A binder to this site on the TY-Chap N-terminal domain-containing protein from Actinoplanes has to cover greasy and polar groups at once. The target's strands present isoleucine and phenylalanine side chains among glutamines and charged residues, with acidic loops alongside. Burying the hydrocarbon tends to pay, but polar groups that lose their water need new partners.

Target sequence: MSADGWDRLAAEIAGMVPSLADGDTLIVRARPYFVQMQQLPDHLQVEAIADEFLPEDRRLTARDRQHMVELGWRPPPEPELGDNWECPFPWPLSSADAARVGELFVRTLREVHGATDPAGLVRESFNALGGRG

Starting binder, a helical miniprotein of 68 residues: SLKEEFIEAAKNRKGLKKFRKKVAKKVQEGEVSDFDKEEVIKEARILFQTANVPLRKEILNIYTILSN

In silico complex, binder last:
């Protein structure tokens, strides 16, 4: 069940991202953690919560941070300012990149953030510019 | 007010990063009321519409931590 539900979530994200309009935003939360995306004019900006925004006892271990890098995340560029982990994707996306976005969301939430059930995730989506796609 | 601080900070990317760091610390310490969170969240939705790309990234990050 849980592995099957994670595969479905990855596929759902991979299926939606090729059609995103400028300003389209998705936030997926496994509290206190999140992974989010925002479609910008020339790239898809994908981010994950930085340690600065986590309770002390929920911050990533050194092994967790290594796992983030292995998944493809860039370490926060200005950690002293509280930047998130980043993984920008050039736009338009290839089908391989779309699949990779889906896997990145799911593997981060599941394998680093420790979410056990995709049904328990809280998802929020909107267009930041006020439009609809 | 926290909203007024946010609006002032939103004039440039660096200001927003400093604001986010300050607010994140206050949220962790329980020093931001639900009212203040909601005011800033509403203002973030307005500011997105006129912000340039670097600012849109920072505004989203503030939105997300306050709505968490």
């Amino acid at each position: 069940m849980s592995a099957d539900g994670w595969d479905r979530l990855a596929a759902e994200i991979a299926g939606m991202v090729p059609s995103l309009a400028d300003g389209d935003t998705l936030i997926v939360r496994a509290r206190p953690y999140f992974v989010q995306m925002q479609q910008l004019p020339d790239h898809l900006q994908v981010e994950a919560i930085a340690d600065e925004f986590l309770p002390e006892d929920r911050r990533l271990t050194a092994r967790d941070r290594q796992h983030m890098v292995e998944l493809g995340w860039r370490p926060p560029p200005e950690p002293e300012l509280g930047d998130n982990w980043e993984c920008p994707f050039p736009w338009p996306l290839s089908s391989a990149d779309a699949a990779r976005v889906g896997e990145l969301f799911v593997r981060t939430l599941r394998e680093v953030h420790g979410a056990t059930d995709p049904a328990g995730l809280v998802r929020e989506s909107f267009n930041a510019l006020g439009g609809r796609g | 007010s926290l909203k007024e601080e946010f609006i002032e900070a939103a004039k440039n990317r660096k200001g927003l990063k400093k604001f986010r760091k300050k607010v994140a610390k206050k949220v962790q310490e329980g020093e931001v009321s639900d009212f203040d969170k909601e005011e800033v969240i509403k203002e973030a939705r307005i500011l997105f519409q006129t912000a340039n790309v670097p600012l849109r990234k920072e505004i989203l990050n503030i939105y997300t931590i306050l709505s968490n």

All structures and binding changes here are computed, not measured in the lab. The binder begins with helix 4 across the target's strands, helix 3 against target Phe126 and Leu129, and helix 2 beside target Phe53 and the loop around Asp83. Each mutant is made from the running best and compared with it.

Changing lysine 57 to arginine, glutamate 58 to alanine and leucine 60 to asparagine is expected to weaken the complex greatly. Binder Arg57 gains salt bridges to target Glu47 and Glu86, and Ala58 removes a like charge near target Asp83. Binder Asn60, however, gives up leucine's packing against target Thr25 and Gln36 for a hydrogen bond to the latter. Lost hydrophobic cover may outweigh the better charge pairing, though no replacement is isolated. The starting design stays.

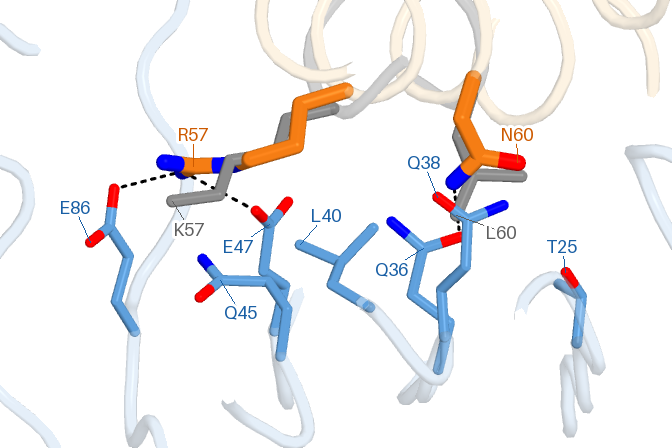
Lysine 57 to arginine and leucine 60 to asparagine, with old side chains gray, new ones orange, and target residues including Thr25, Gln36, Glu47 and Glu86 blue. Throughout, dashed lines are the polar contacts of just the one model drawn; only those that persist from model to model count as bonds in the text.

Arginine 45 to lysine makes predicted binding no different. The arginine lies against target Phe126, whereas the lysine only grazes target Ala128, so that packing seems dispensable. The mutant is not kept.

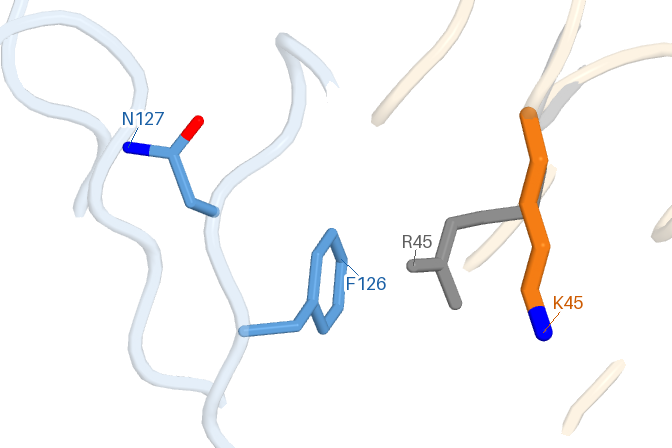
Arginine 45 to lysine, with target Phe126 and Asn127.

In silico, phenylalanine 48 to methionine should raise affinity for the target. Both side chains rest on target Phe126 and Ala128, while nearby binder Arg56 trades its backbone hydrogen bond to target Gln38 for side-chain bonding and packing. A flexible thioether may settle onto this surface more easily than a rigid ring. This mutant becomes the running best.

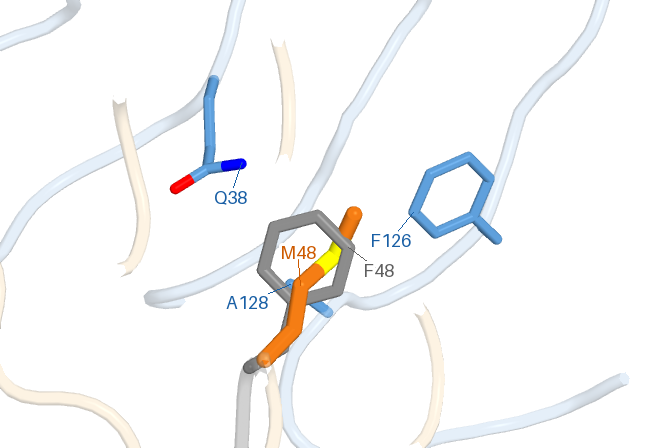
Phenylalanine 48 to methionine, with target Gln38, Phe126 and Ala128.

With glutamine 28 to histidine and glutamine 49 to lysine, modelled affinity matches the running best. Binder His28 still hydrogen-bonds to the target backbone and adds packing from Phe53 to Pro55. Binder Lys49 holds on to target Leu129 but loses Gly130. Neither replacement is carried forward.

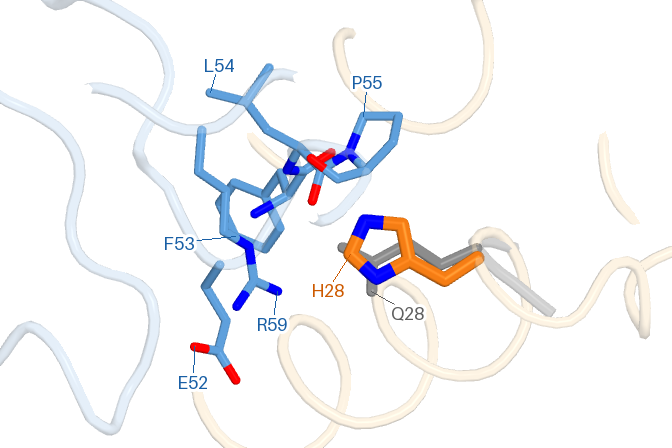
Glutamine 28 to histidine, with target Glu52, Phe53, Leu54 and Pro55.

Arginine 20 to alanine with serine 67 to glycine is expected to strengthen the complex. Binder Ala20 still touches target Phe53 but loses the salt bridge to Asp83, and binder Gly67 loses serine's hydrogen bond to target Arg29. Meanwhile binder Lys17 and Lys21 gain contact with target Gly82, and binder Gln28 with target Pro55. Removing a long side chain may let helix 2 sit closer, although either replacement could be responsible. Both are kept.

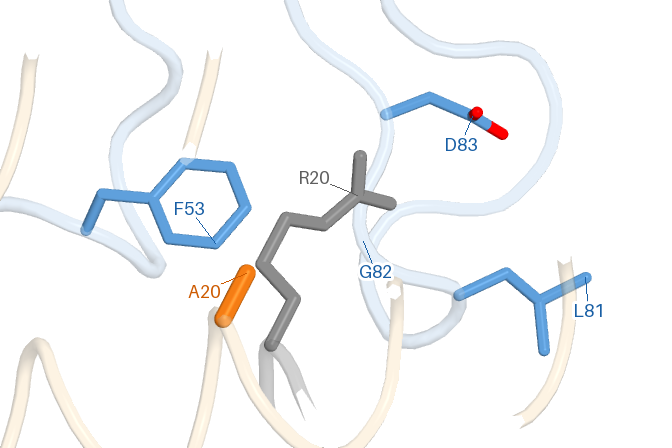
Arginine 20 to alanine, with target Phe53, Leu81, Gly82 and Asp83.

Together, alanine 24 to leucine, arginine 56 to methionine and leucine 60 to lysine make predicted binding weaker. Binder Met56 cannot keep the salt bridge to target Asp22, and binder Lys60 pairs with target Glu47 but leaves Thr25. Binder Leu24 stays on target Phe53, yet helix 2 loses neighbouring contacts with that ring and with target Gly82. Crowding at 24 and a charge at 60 are both plausible costs, and the mutant is dropped.

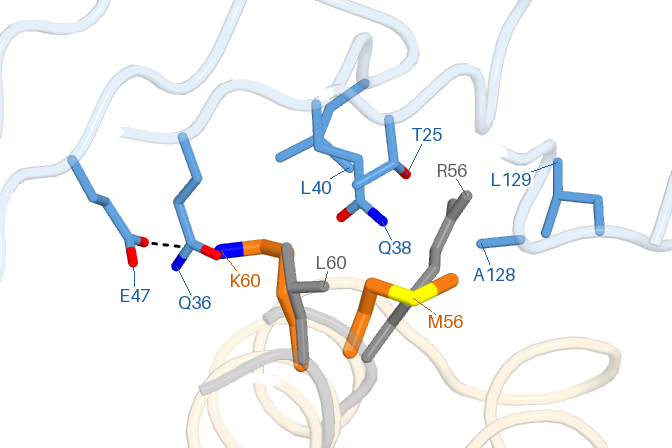
Arginine 56 to methionine and leucine 60 to lysine, with target Thr25, Gln36, Gln38, Glu47 and Ala128.

In silico, lysine 21 to arginine with asparagine 68 to proline should not alter affinity. The hydrogen bond from binder position 21 moves from the backbone of target Glu80 to that of Leu81. Binder Pro68 lacks asparagine's bonds to target Arg29 and Pro32, but its backbone bonds to target Arg31. These look like even exchanges, and the running best stands.

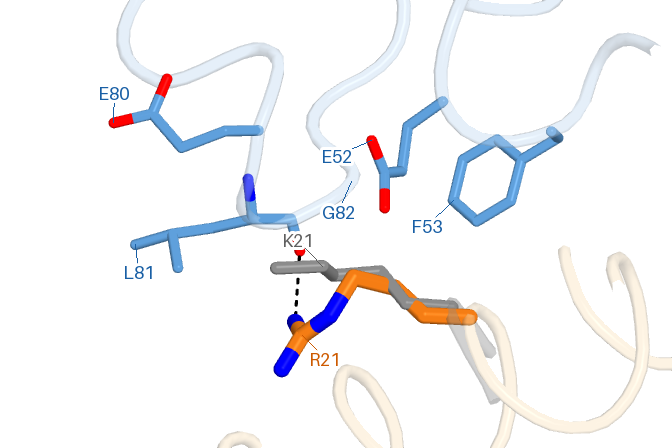
Lysine 21 to arginine, with target Glu52, Glu80 and Leu81.

For lysine 21 to glycine, glutamine 28 to methionine and glutamine 49 to arginine, computed affinity is level with the running best. Binder Gly21 lets go of the target's Glu80 loop, binder Met28 swaps a hydrogen bond for packing on target Leu54, and binder Arg49 stays on target Leu129. The lysine's contacts appear inessential, unless the other replacements compensate. None is retained.

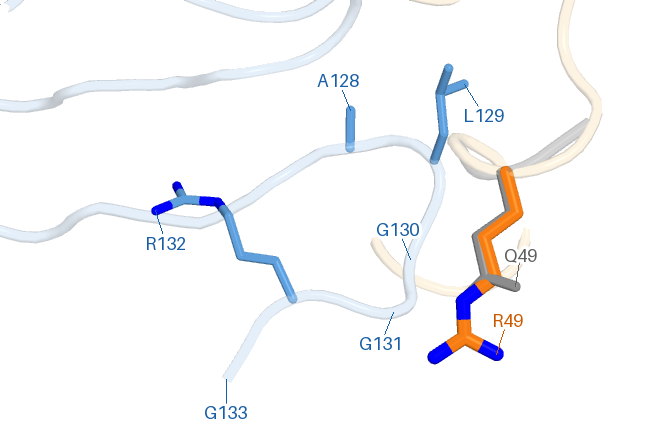
Glutamine 49 to arginine, with the target stretch from Ala128 to Gly133.

Glutamine 28 to asparagine, lysine 57 to proline and isoleucine 65 to leucine are together expected to strengthen the complex. Each keeps its target partners: Phe53 and Pro55 for position 28, Gln45 for 57, and Phe53 for 65. Elsewhere, binder Leu60 gains packing on target Ile27, binder Arg56 on target Leu40 and binder Lys17 on target Asp83, while binder Asn68 loses side-chain hydrogen bonds. This suggests a subtle reseating that cannot be assigned to one replacement. All three enter the running best.

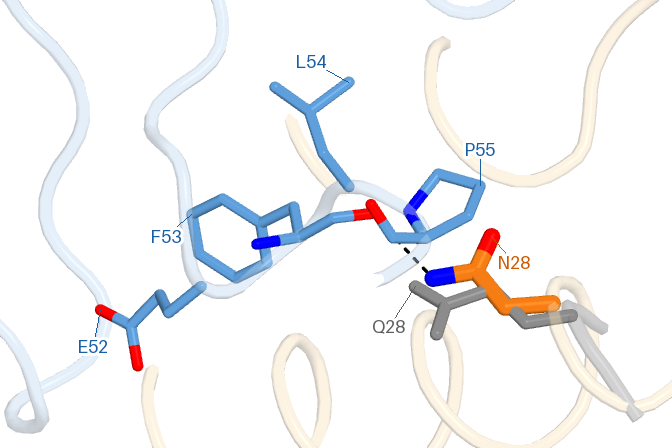
Glutamine 28 to asparagine, with target Glu52, Phe53, Leu54 and Pro55.

Asparagine 28 to phenylalanine with glutamate 58 to arginine makes no real difference to predicted binding. Binder Phe28 exchanges a hydrogen bond for wider packing, and binder Arg58 turns a like-charge approach to target Asp83 into salt bridges with it and target Glu47. Binder Leu60 slips off target Ile27, which may offset the gains. The mutant is set aside.

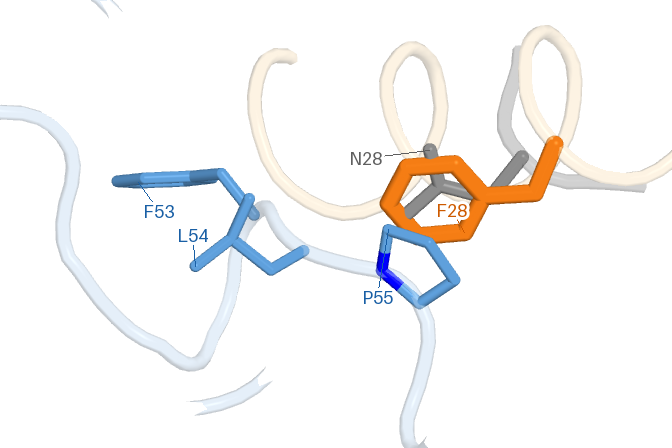
Asparagine 28 to phenylalanine, with target Phe53, Leu54 and Pro55.

In silico, arginine 56 to lysine should leave affinity about where it is. The lysine still touches target Leu40 but loses Gln38 and the salt bridge to Asp22. That bridge may be worth little, as is common when water competes for the charges. Arginine stays.

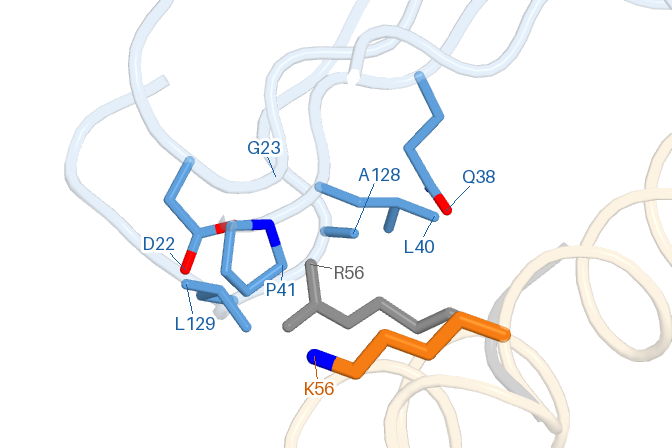
Arginine 56 to lysine, with target Asp22, Gln38 and Leu40.

With lysine 21 to valine, aspartate 36 to glutamate and isoleucine 62 to valine, predicted affinity matches the running best. Binder Val21 leans on target Phe53 in place of Glu52, Glu80 and Gly82. Binder positions 36 and 62 have no lasting contact with the target before or after. Nothing is carried forward.

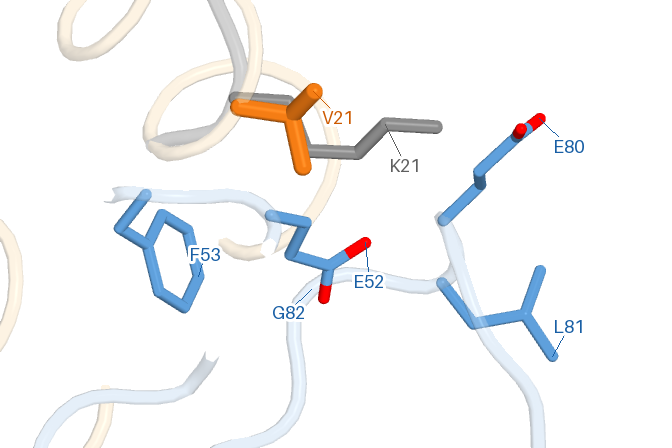
Lysine 21 to valine, with target Glu52, Phe53, Glu80 and Gly82.

Lysine 21 to arginine on its own is expected to leave the complex about as stable. The arginine forms salt bridges to target Glu52 and Glu80 in place of lysine's hydrogen bond to the target backbone. Since removing this side chain is also tolerated, the position probably contributes little. Lysine remains.

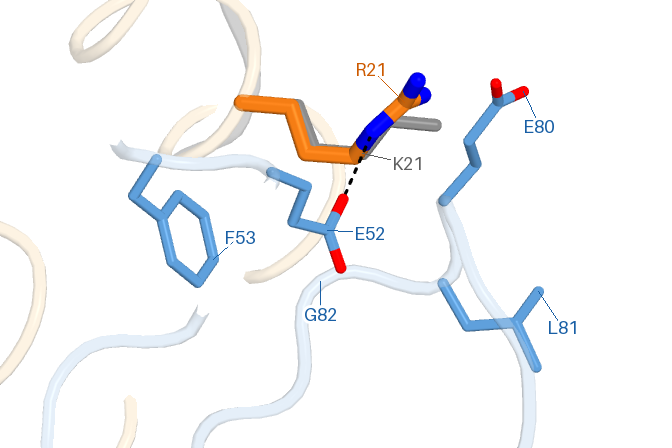
Lysine 21 to arginine, with target Glu52, Glu80 and Gly82.

Pairing lysine 21 to arginine with leucine 65 to methionine makes modelled binding no different. Binder Arg21 bridges to target Glu52 and keeps the bond to the Glu80 backbone. Binder Met65 covers target Phe53 as leucine does, suggesting that either hydrophobic chain serves. The running best is unchanged.

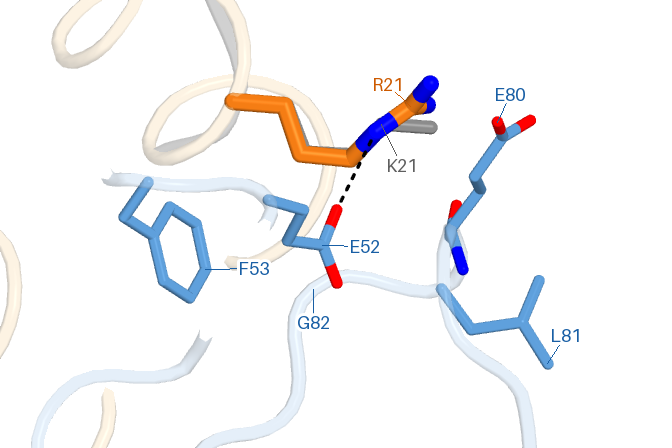
Lysine 21 to arginine, with target Glu52, Phe53 and Glu80.

In silico, alanine 24 to isoleucine, proline 57 to glutamine and glycine 67 to tryptophan should lower affinity. Binder Trp67 spreads over target Arg29, Val122 and Glu124, and binder position 57 shifts from target Gln45 to Leu40. Binder Ile24 still meets target Phe53, but binder Asn28 loses its hydrogen bond there and binder Lys17 its packing on target Gly82 and Asp83. Bulk at 24 may again displace helix 2, though the other replacements could share the cost. The mutant is discarded.

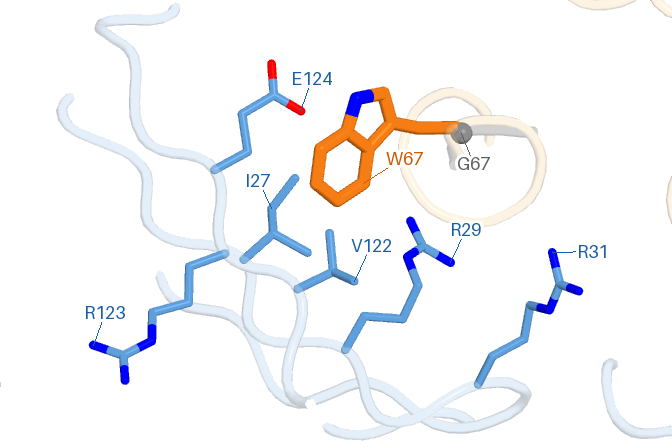
Glycine 67 to tryptophan, with target Arg29, Arg31, Val122 and Glu124.

For lysine 21 to valine, alanine 24 to serine and proline 57 to isoleucine, computed affinity is on a par with the running best. Binder Val21 retains only target Glu52, the small Ser24 stays against target Phe53, and binder Ile57 touches target Leu40 as well as Gln45. Proline therefore seems not to be required at 57. These replacements are not adopted.

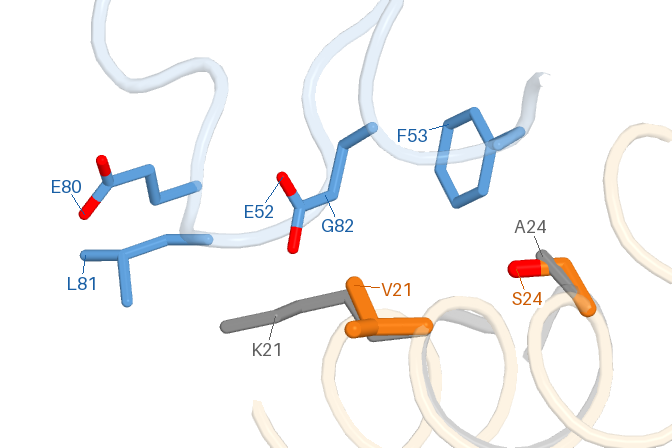
Lysine 21 to valine and alanine 24 to serine, with target Glu52, Phe53 and Glu80.

The best design overall carries arginine 20 to alanine, glutamine 28 to asparagine, phenylalanine 48 to methionine, lysine 57 to proline, isoleucine 65 to leucine and serine 67 to glycine. It is predicted to bind far better than the start, and its interface is modelled with confidence.

Final sequence: SLKEEFIEAAKNRKGLKKFAKKVAKKVNEGEVSDFDKEEVIKEARILMQTANVPLRPEILNIYTLLGN

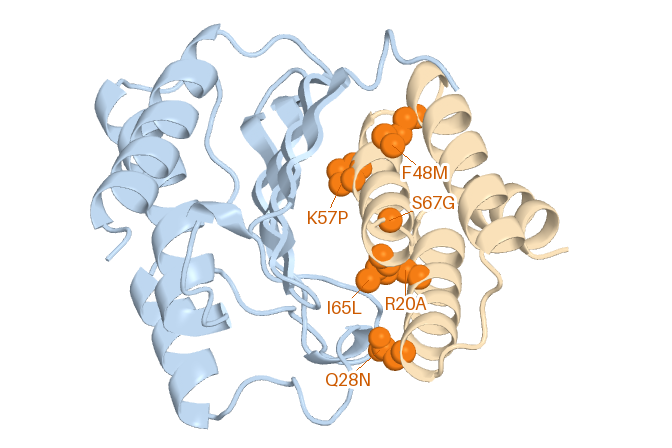
The whole final complex, with the target pale blue, the binder pale orange and side chains that differ from the start as orange spheres.

The predictions favor a closely fitted helix 4 across the target's strands. Binder Leu60 covers target Thr25, Ile27, Gln36 and Gln38, while binder Tyr63 and Thr64 combine packing on target Ile27 with hydrogen bonds to target Glu124 and Gln36, respectively. Binder Val53 and Asn61 add hydrophobic and polar contact, though like Tyr63 and Thr64 they are never varied. Methionine at binder position 48, against target Phe126 and Ala128, is the only predicted gain traced to a single replacement. Around target Phe53, the favored binder has small residues at 20 and 24 and a hydrophobic chain at 65. Binder positions 21, 28 and 49 accept varied chemistry.

The predictions argue against a polar or charged residue at binder position 60 and bulk at 24, and perhaps at 67, although each warning comes from mutants with several replacements. Added salt bridges to the target's acidic residues bring no predicted gain in any mutant that makes them, so close fit appears to matter more here than charge pairing.